The target is a lasso peptide biosynthesis PqqD family chaperone from Nocardiopsis alba, or possibly one domain of it: MEFIDDTSIISTETEDGIVLLDQRKGVYWHLNGTAAEILRSLREDGDRDVAVAEIRDRYGIDESRARNDVEDLIRSLESVGVLRR

The starting binder is a nanobody of 118 residues: QVQLVESGGGLVQAGGSLRLSCAASGSISNINVMGWYRQAPGKERELVAAIITSSGKTYYADSVKGRFTISRDNAKNTVYLQMNSLKPEDTAVYYCAATDEKTLEVYWGQGTQVTVSS

Computed backbone of the complex, before any changes:
């Protein structure tokens, strides 16, 4: 899995989480809570297993739930062109 | 699975006001941003205003700051665009949009025409 370098989507930290902006389409998303933490982990380390471990530890949820949340967000990020493979 | 229904468009003279409404229904539990976009003939669709539904924080295009106000009715999953001091340059089809924080899906309304005559 890799972040796409020339994506039209930028991210910005805010007090309430992470805002994603598609600069070409002008579309905004707002990620908070677990979604924001997953994105931060993936950007820092680029590793889904690291993200799963961090989310599990931070929120005290079991590994299968943490893995589902991480995999779901990865699929969504791929679909909008932030991540590939 | 998310439906957006716009209303409130029409014909108005320059200097006048209109209020647009957008009601969201369906699977809306993860909709965390709603906003208004506009597209004039021959131009690309552009952001007008957006609101983060959880915090109420708002964003505006520079061309509408001070004239347009986005707001949300917490109980009705409805956003509004109050448009004051309208100019002919504001003439466009106005679209409501909503984004899902989980799936990152983007939902669009069908659009409502706003025409500002001089």
């Amino acid at each position: 899995m890799e972040f796409i370098d020339d994506t039209s989507i930028i991210s910005t930290e805010t007090e309430d989480g992470i805002v994603l902006l598609d600069q070409r389409k002008g579309v905004y998303w707002h990620l908070n809570g677990t979604a924001a933490e997953i994105l931060r982990s993936l950007r820092e380390d680029g590793d889904r297993d690291v993200a799963v471990a961090e989310i599990r530890d931070r929120y005290g949820i079991d590994e299968s739930r943490a893995r589902n949340d991480v995999e779901d967000l990865i699929r969504s990020l791929e679909s909008v062109g932030v991540l590939r493979r | 699975q998310v439906q957006l229904v716009e209303s409130g468009g029409g014909l108005v003279q320059a200097g006048g006001s209109l209020r647009l409404s957008c009601a969201a229904s369906g699977s809306i539990s993860n909709i965390n941003v709603m906003g208004w976009y506009r597209q004039a003939p021959g131009k690309e669709r552009e952001l007008v205003a957006a609101i983060i539904t959880s915090s109420g924080k708002t964003y505006y295009a520079d061309s509408v700051k001070g004239r347009f106000t986005i707001s949300r009715d917490n109980a009705k999953n409805t956003v509004y665009l109050q448009m004051n001091s309208l100019k002919p340059e504001d003439t466009a089809v106005y679209y409501c949009a909503a984004t899902d924080e989980k799936t990152l899906e983007v939902y669009w309304g069908q659009g409502t025409q706003v025409t500002v005559s001089s």

Residues are numbered sequentially along each chain, not by an antibody scheme. The site centres on the target's strand from G26 to L31, with L20 on a neighbouring strand, D16 and N32 in loops, and a helix bearing S76, L77 and V80 alongside. The nanobody's CDR3 reaches both strand and helix, while CDR1, CDR2 and part of the framework meet the strand. All structures and outcomes here come from a structure prediction model, and real binding may differ.

The first trial makes the substitution T103L in CDR3, where the binder's threonine hydrogen-bonds through its backbone to the target's S76. The predicted effect is strongly negative, and the model cannot place the variant with confidence. Leucine has the same backbone groups, so that bond alone does not explain the result. Threonine may help to shape the loop.

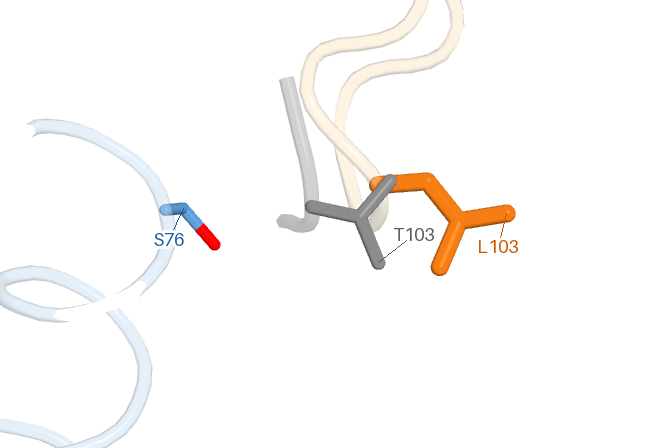
T103L beside the target's S76, with the old side chain in gray, the new one in orange and target residues in blue. Throughout, dashed lines are the polar contacts of just the one model drawn; some don't hold up in repeat predictions, and the text doesn't count them.

Trial 2 is V106T, also in CDR3, at a valine that rests against the target's V27 and W29. It comes out far behind in the prediction, without a reliable pose. Threonine is nearly the same shape as valine but has a hydroxyl in place of a methyl group, so the likely cost is polarity against a hydrophobic surface.

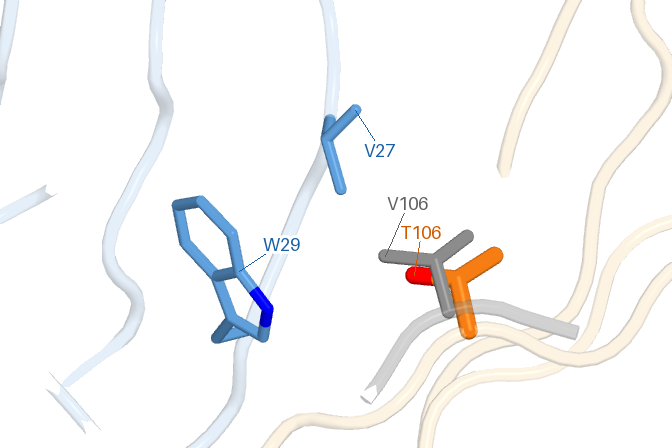
V106T with the target's V27 and W29.

In trial 3, E101T replaces a CDR3 glutamate that hydrogen-bonds to the backbone of the target's N32. The predicted effect is negative and large, and the binder's position becomes uncertain. Threonine can form hydrogen bonds too, but it is probably too short to reach this partner.

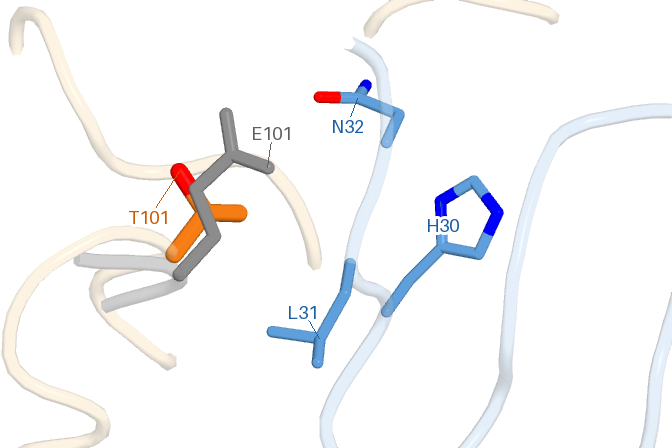
E101T with the target's H30, L31 and N32.

Trial 4 tests L104T. This CDR3 leucine lies between the target's strand and helix, touching W29, S76, L77 and V80, and its backbone hydrogen-bonds to W29. The variant falls far behind in the prediction, and no dependable complex emerges. A shorter, polar side chain would be expected to leave this largely hydrophobic pocket poorly filled.

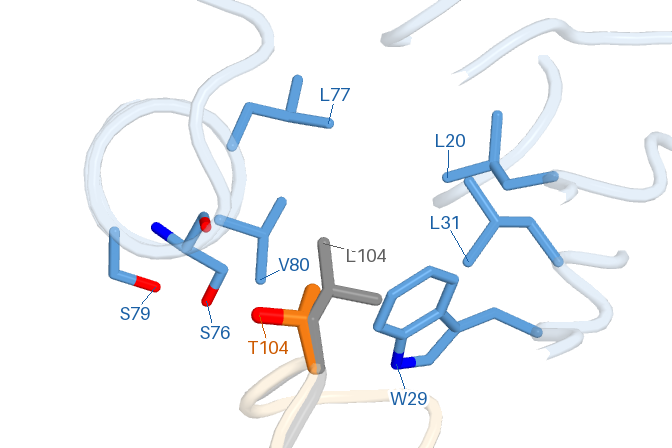
L104T laid onto the earlier design's pose, with target residues including L20, W29, L77 and V80.

Trial 5 moves to CDR2 with I52Y, where the isoleucine leans on the target's H30. The predicted effect is sharply negative, leaving no trustworthy arrangement to inspect. One possibility is that the long, rigid tyrosine crowds the histidine, which the binder's N32 and V33 also contact.

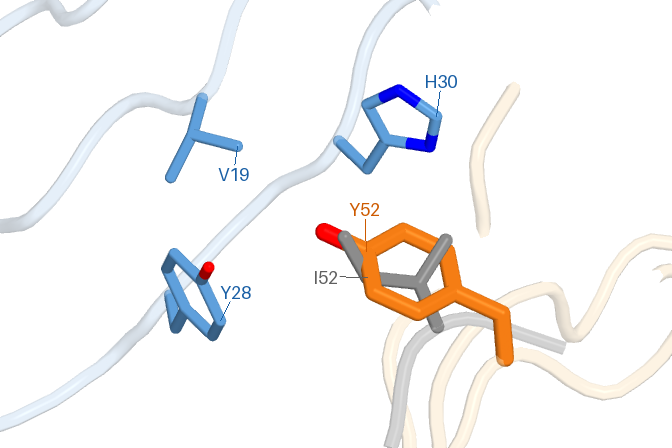
I52Y with the target's V19, Y28 and H30.

L104V, the sixth trial, returns to the leucine seated among the target's W29, S76, L77 and V80. In the prediction it comes out far behind, with no convincing placement. Valine is nonpolar, so the hydroxyl of threonine was probably not the whole problem in trial 4. Both residues are shorter than leucine and branch next to the backbone, which suggests that reach and shape matter here.

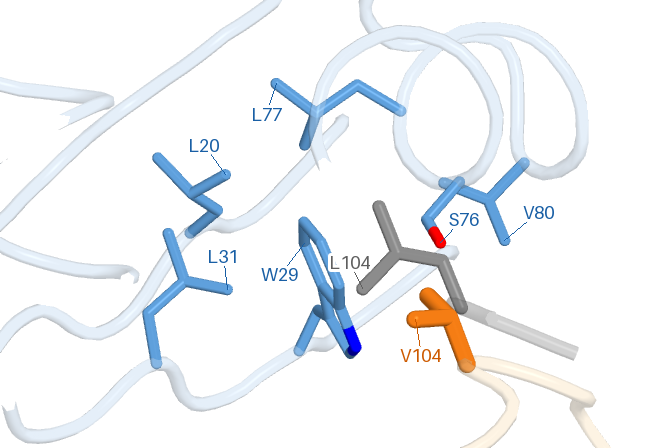
L104V with target residues including L20, W29, L77 and V80.

Trial 7 makes V106R, at the valine covering the target's V27 and W29. The predicted effect is heavily negative, and the model settles on no firm pose. Arginine is long and charged, whereas threonine is small and neutral, but both bring polar groups. Together they suggest that this patch prefers a nonpolar partner.

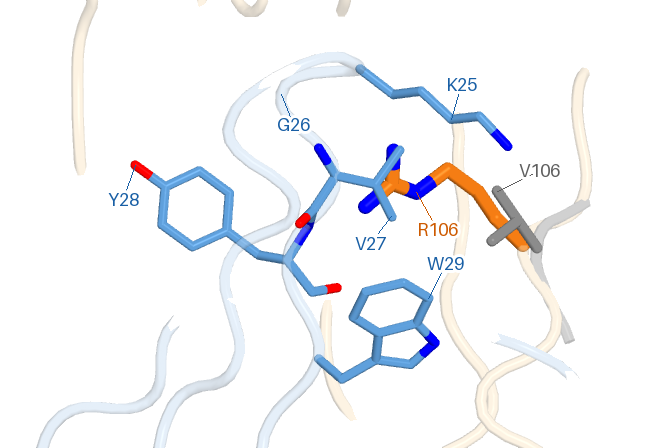
V106R laid onto the earlier design's pose, with the target's strand region from K25 to W29.

In trial 8, T99R changes a CDR3 threonine that hydrogen-bonds to the backbone of the target's Y28 and sits against Y28 and W29. It ends up far behind in the prediction, and its docking is uncertain. So close to the target's backbone, there is probably little room for arginine. The starting sequence is still the best design so far.

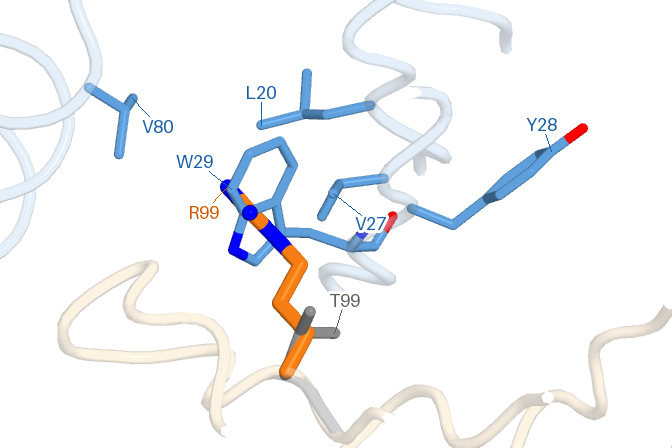
T99R laid onto the earlier design's pose, with target residues including V27, Y28 and W29.

Trial 9 is Y59T in CDR2, at a tyrosine that only grazes the target's V19. The predicted effect is positive, and Y59T is carried forward. The threonine makes only a glancing contact itself, now with the target's Y28. Elsewhere, the binder's L104 gains contact with L20, while its L47 leaves Y28 and its N32 stops packing against H30, though the hydrogen bonds there remain. These contacts offer no clear explanation, but removing a bulky ring may let the binder settle a little differently.

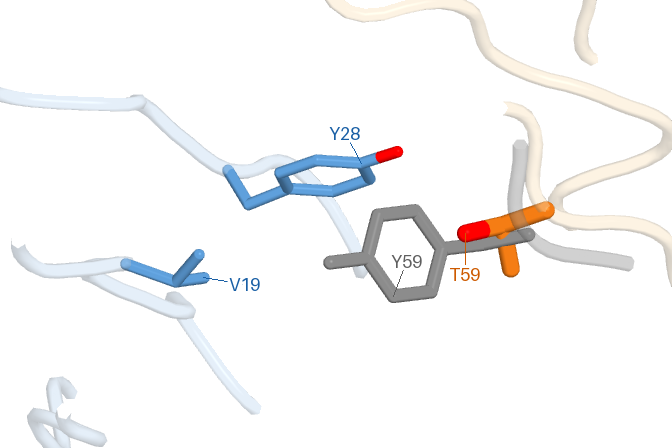
Y59T with the target's V19 and Y28.

Trial 10 adds S55I, also in CDR2, where the serine just brushes the target's D16. This comes out ahead in the prediction and becomes the best design so far. The isoleucine now lies against D16. It cannot pair with the aspartate's charge, so the benefit probably comes from a larger side chain closing a gap at the edge of the interface.

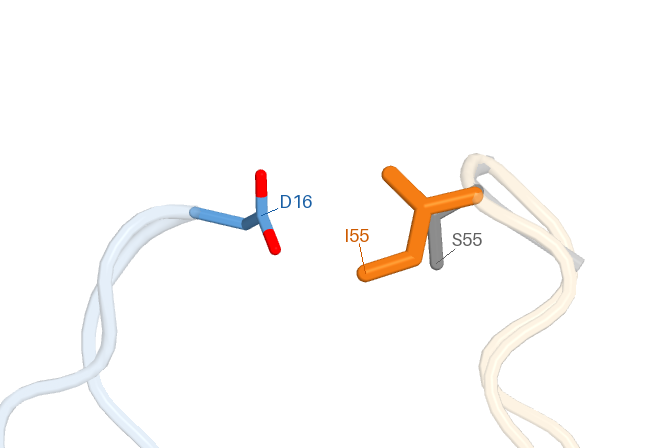
S55I with the target's D16.

Trial 11 tries E101Q, at the glutamate that bonds to the backbone of the target's N32. Here the predicted effect is positive, so the substitution joins Y59T and S55I. Glutamine keeps the backbone bond, adds a hydrogen bond to the N32 side chain and touches the target's L31. Unlike threonine, it preserves the reach of glutamate. Its neutral amide can also both donate and accept hydrogen bonds, which plausibly suits an asparagine partner.

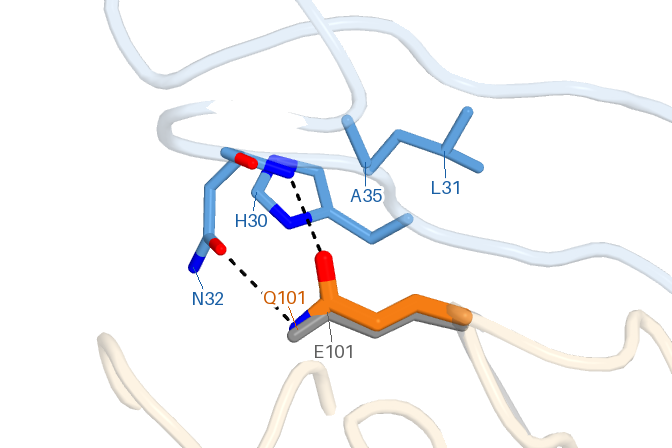
E101Q with the target's H30, L31, N32 and A35.

In trial 12, T99F replaces the threonine that touches the target's Y28 and W29 and bonds to the Y28 backbone. The prediction puts it far behind the best design so far. The ring contacts V27, Y28 and W29, but it cannot make the hydrogen bond. The binder's E105 gains a backbone bond to W29, while its N32 loses the bond to the side chain of the target's H30. Extra hydrophobic contact apparently does not make up for the lost polar fit.

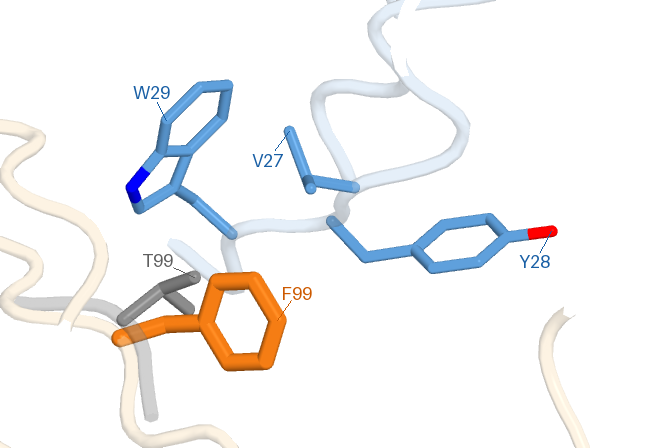
T99F with the target's V27, Y28 and W29.

Trial 13 puts T99W at the same threonine, beside the target's Y28 and W29. Its predicted effect is strongly negative, and the model offers no credible pose. Tryptophan has a hydrogen-bond donor, but on a large ring that is unlikely to fit where a small hydroxyl did. As with arginine and phenylalanine, bulk is a likely problem.

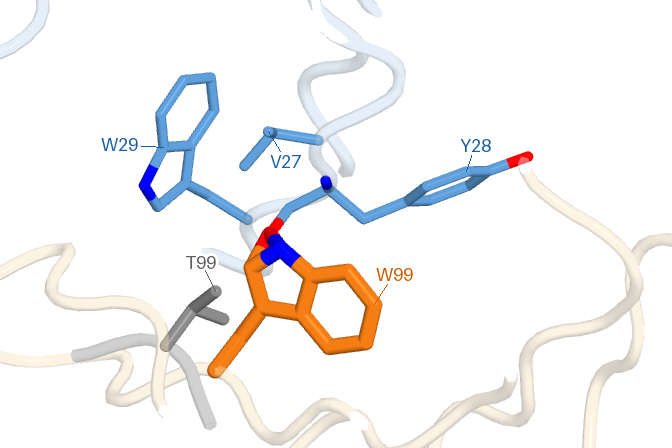
T99W with the target's V27, Y28 and W29.

Trial 14 is L104F. In the best design so far, this leucine touches the target's L20, W29, S76, L77 and V80 and makes a backbone bond to W29. The variant comes out behind in the prediction, though not drastically. Phenylalanine keeps all these contacts and also reaches L31 and L73, so touching more residues does not guarantee a better design. The pocket seems sized for leucine, with the ring a little too large and valine and threonine too short.

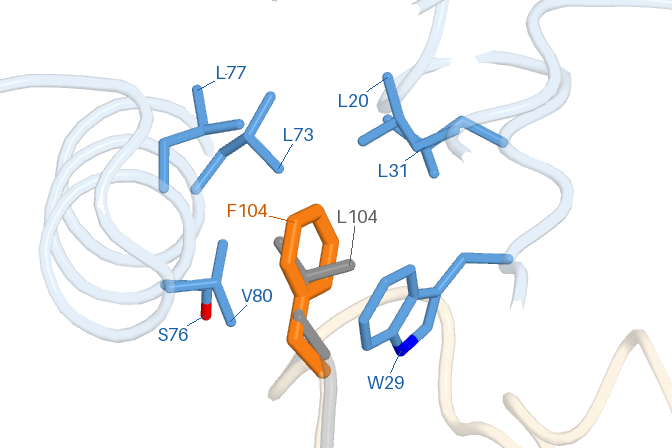
L104F with target residues including L20, W29, L31, L73, L77 and V80.

With I55Q, trial 15 changes the isoleucine lying against the target's D16. The predicted effect is about neutral, and isoleucine is retained. Glutamine also rests on D16, while the binder's N32 trades its hydrogen bond to the side chain of the target's H30 for a packing contact. Since a polar and a nonpolar residue fare alike, size beyond that of serine seems to matter more here than polarity.

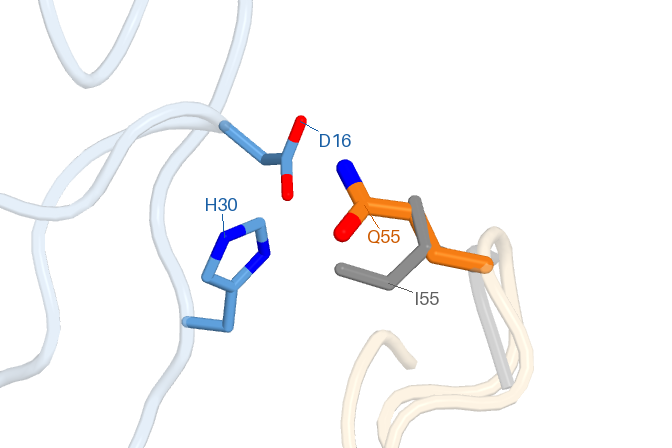
I55Q with the target's D16 and H30.

Trial 16 makes T99N, at the threonine that bonds to the target's Y28 backbone and touches Y28 and W29. The predicted effect is negative, although milder than for the bulkier replacements. Asparagine keeps the hydrogen bond and the W29 contact but no longer packs against Y28. The backbone bond to W29 also passes from the binder's L104 to its E105, hinting at a shifted loop. Threonine probably suits this position because it supplies both the bond and a compact, close fit.

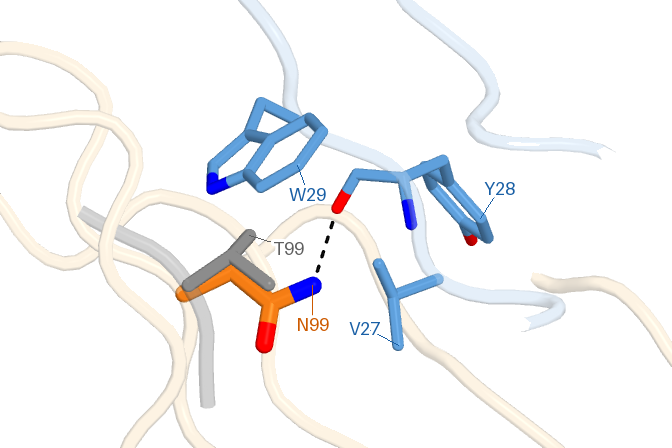
T99N with the target's V27, Y28 and W29.

The best design overall is the one from trial 11, carrying Y59T, S55I and E101Q: QVQLVESGGGLVQAGGSLRLSCAASGSISNINVMGWYRQAPGKERELVAAIITSIGKTTYADSVKGRFTISRDNAKNTVYLQMNSLKPEDTAVYYCAATDQKTLEVYWGQGTQVTVSS

It comes out far ahead of the start in the prediction, and its interface is modelled with confidence. That interface also includes a salt bridge from the binder's K57 to the target's D16, and contacts from the binder's A50 to Y28 and its W108 to V27. None of these can be assigned to a particular substitution.

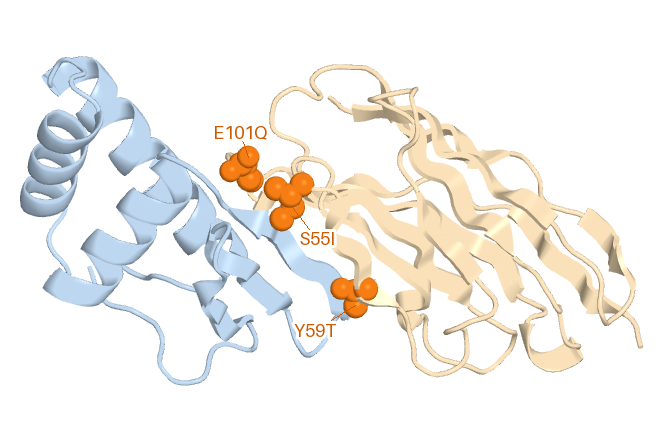
The final complex, with the target in pale blue, the binder in pale orange and the side chains that differ from the start as orange spheres.

For this target, the predictions favor a close fit along the strand from G26 to L31 and into the pocket beside the helix. In the binder's CDR3, they favor leucine at 104 to fill the pocket formed by the target's L20, W29, L77 and V80, and a small nonpolar valine at 106 over V27 and W29. Threonine is preferred at 99, where it bonds to the target's Y28 backbone, and a long, neutral glutamine at 101, facing the target's N32. T103 and I52 are best kept, though each was tested against only one alternative. The binder's N32, V33 and Y37 also hold the strand but were never varied.

At the rim, the predictions favor threonine over tyrosine at binder position 59, and something larger than serine at 55, either isoleucine or glutamine, against the target's D16. They argue against bulky residues at 99, tyrosine at 52, polar residues at 106, a short side chain at 101, and anything shorter or bulkier than leucine at 104.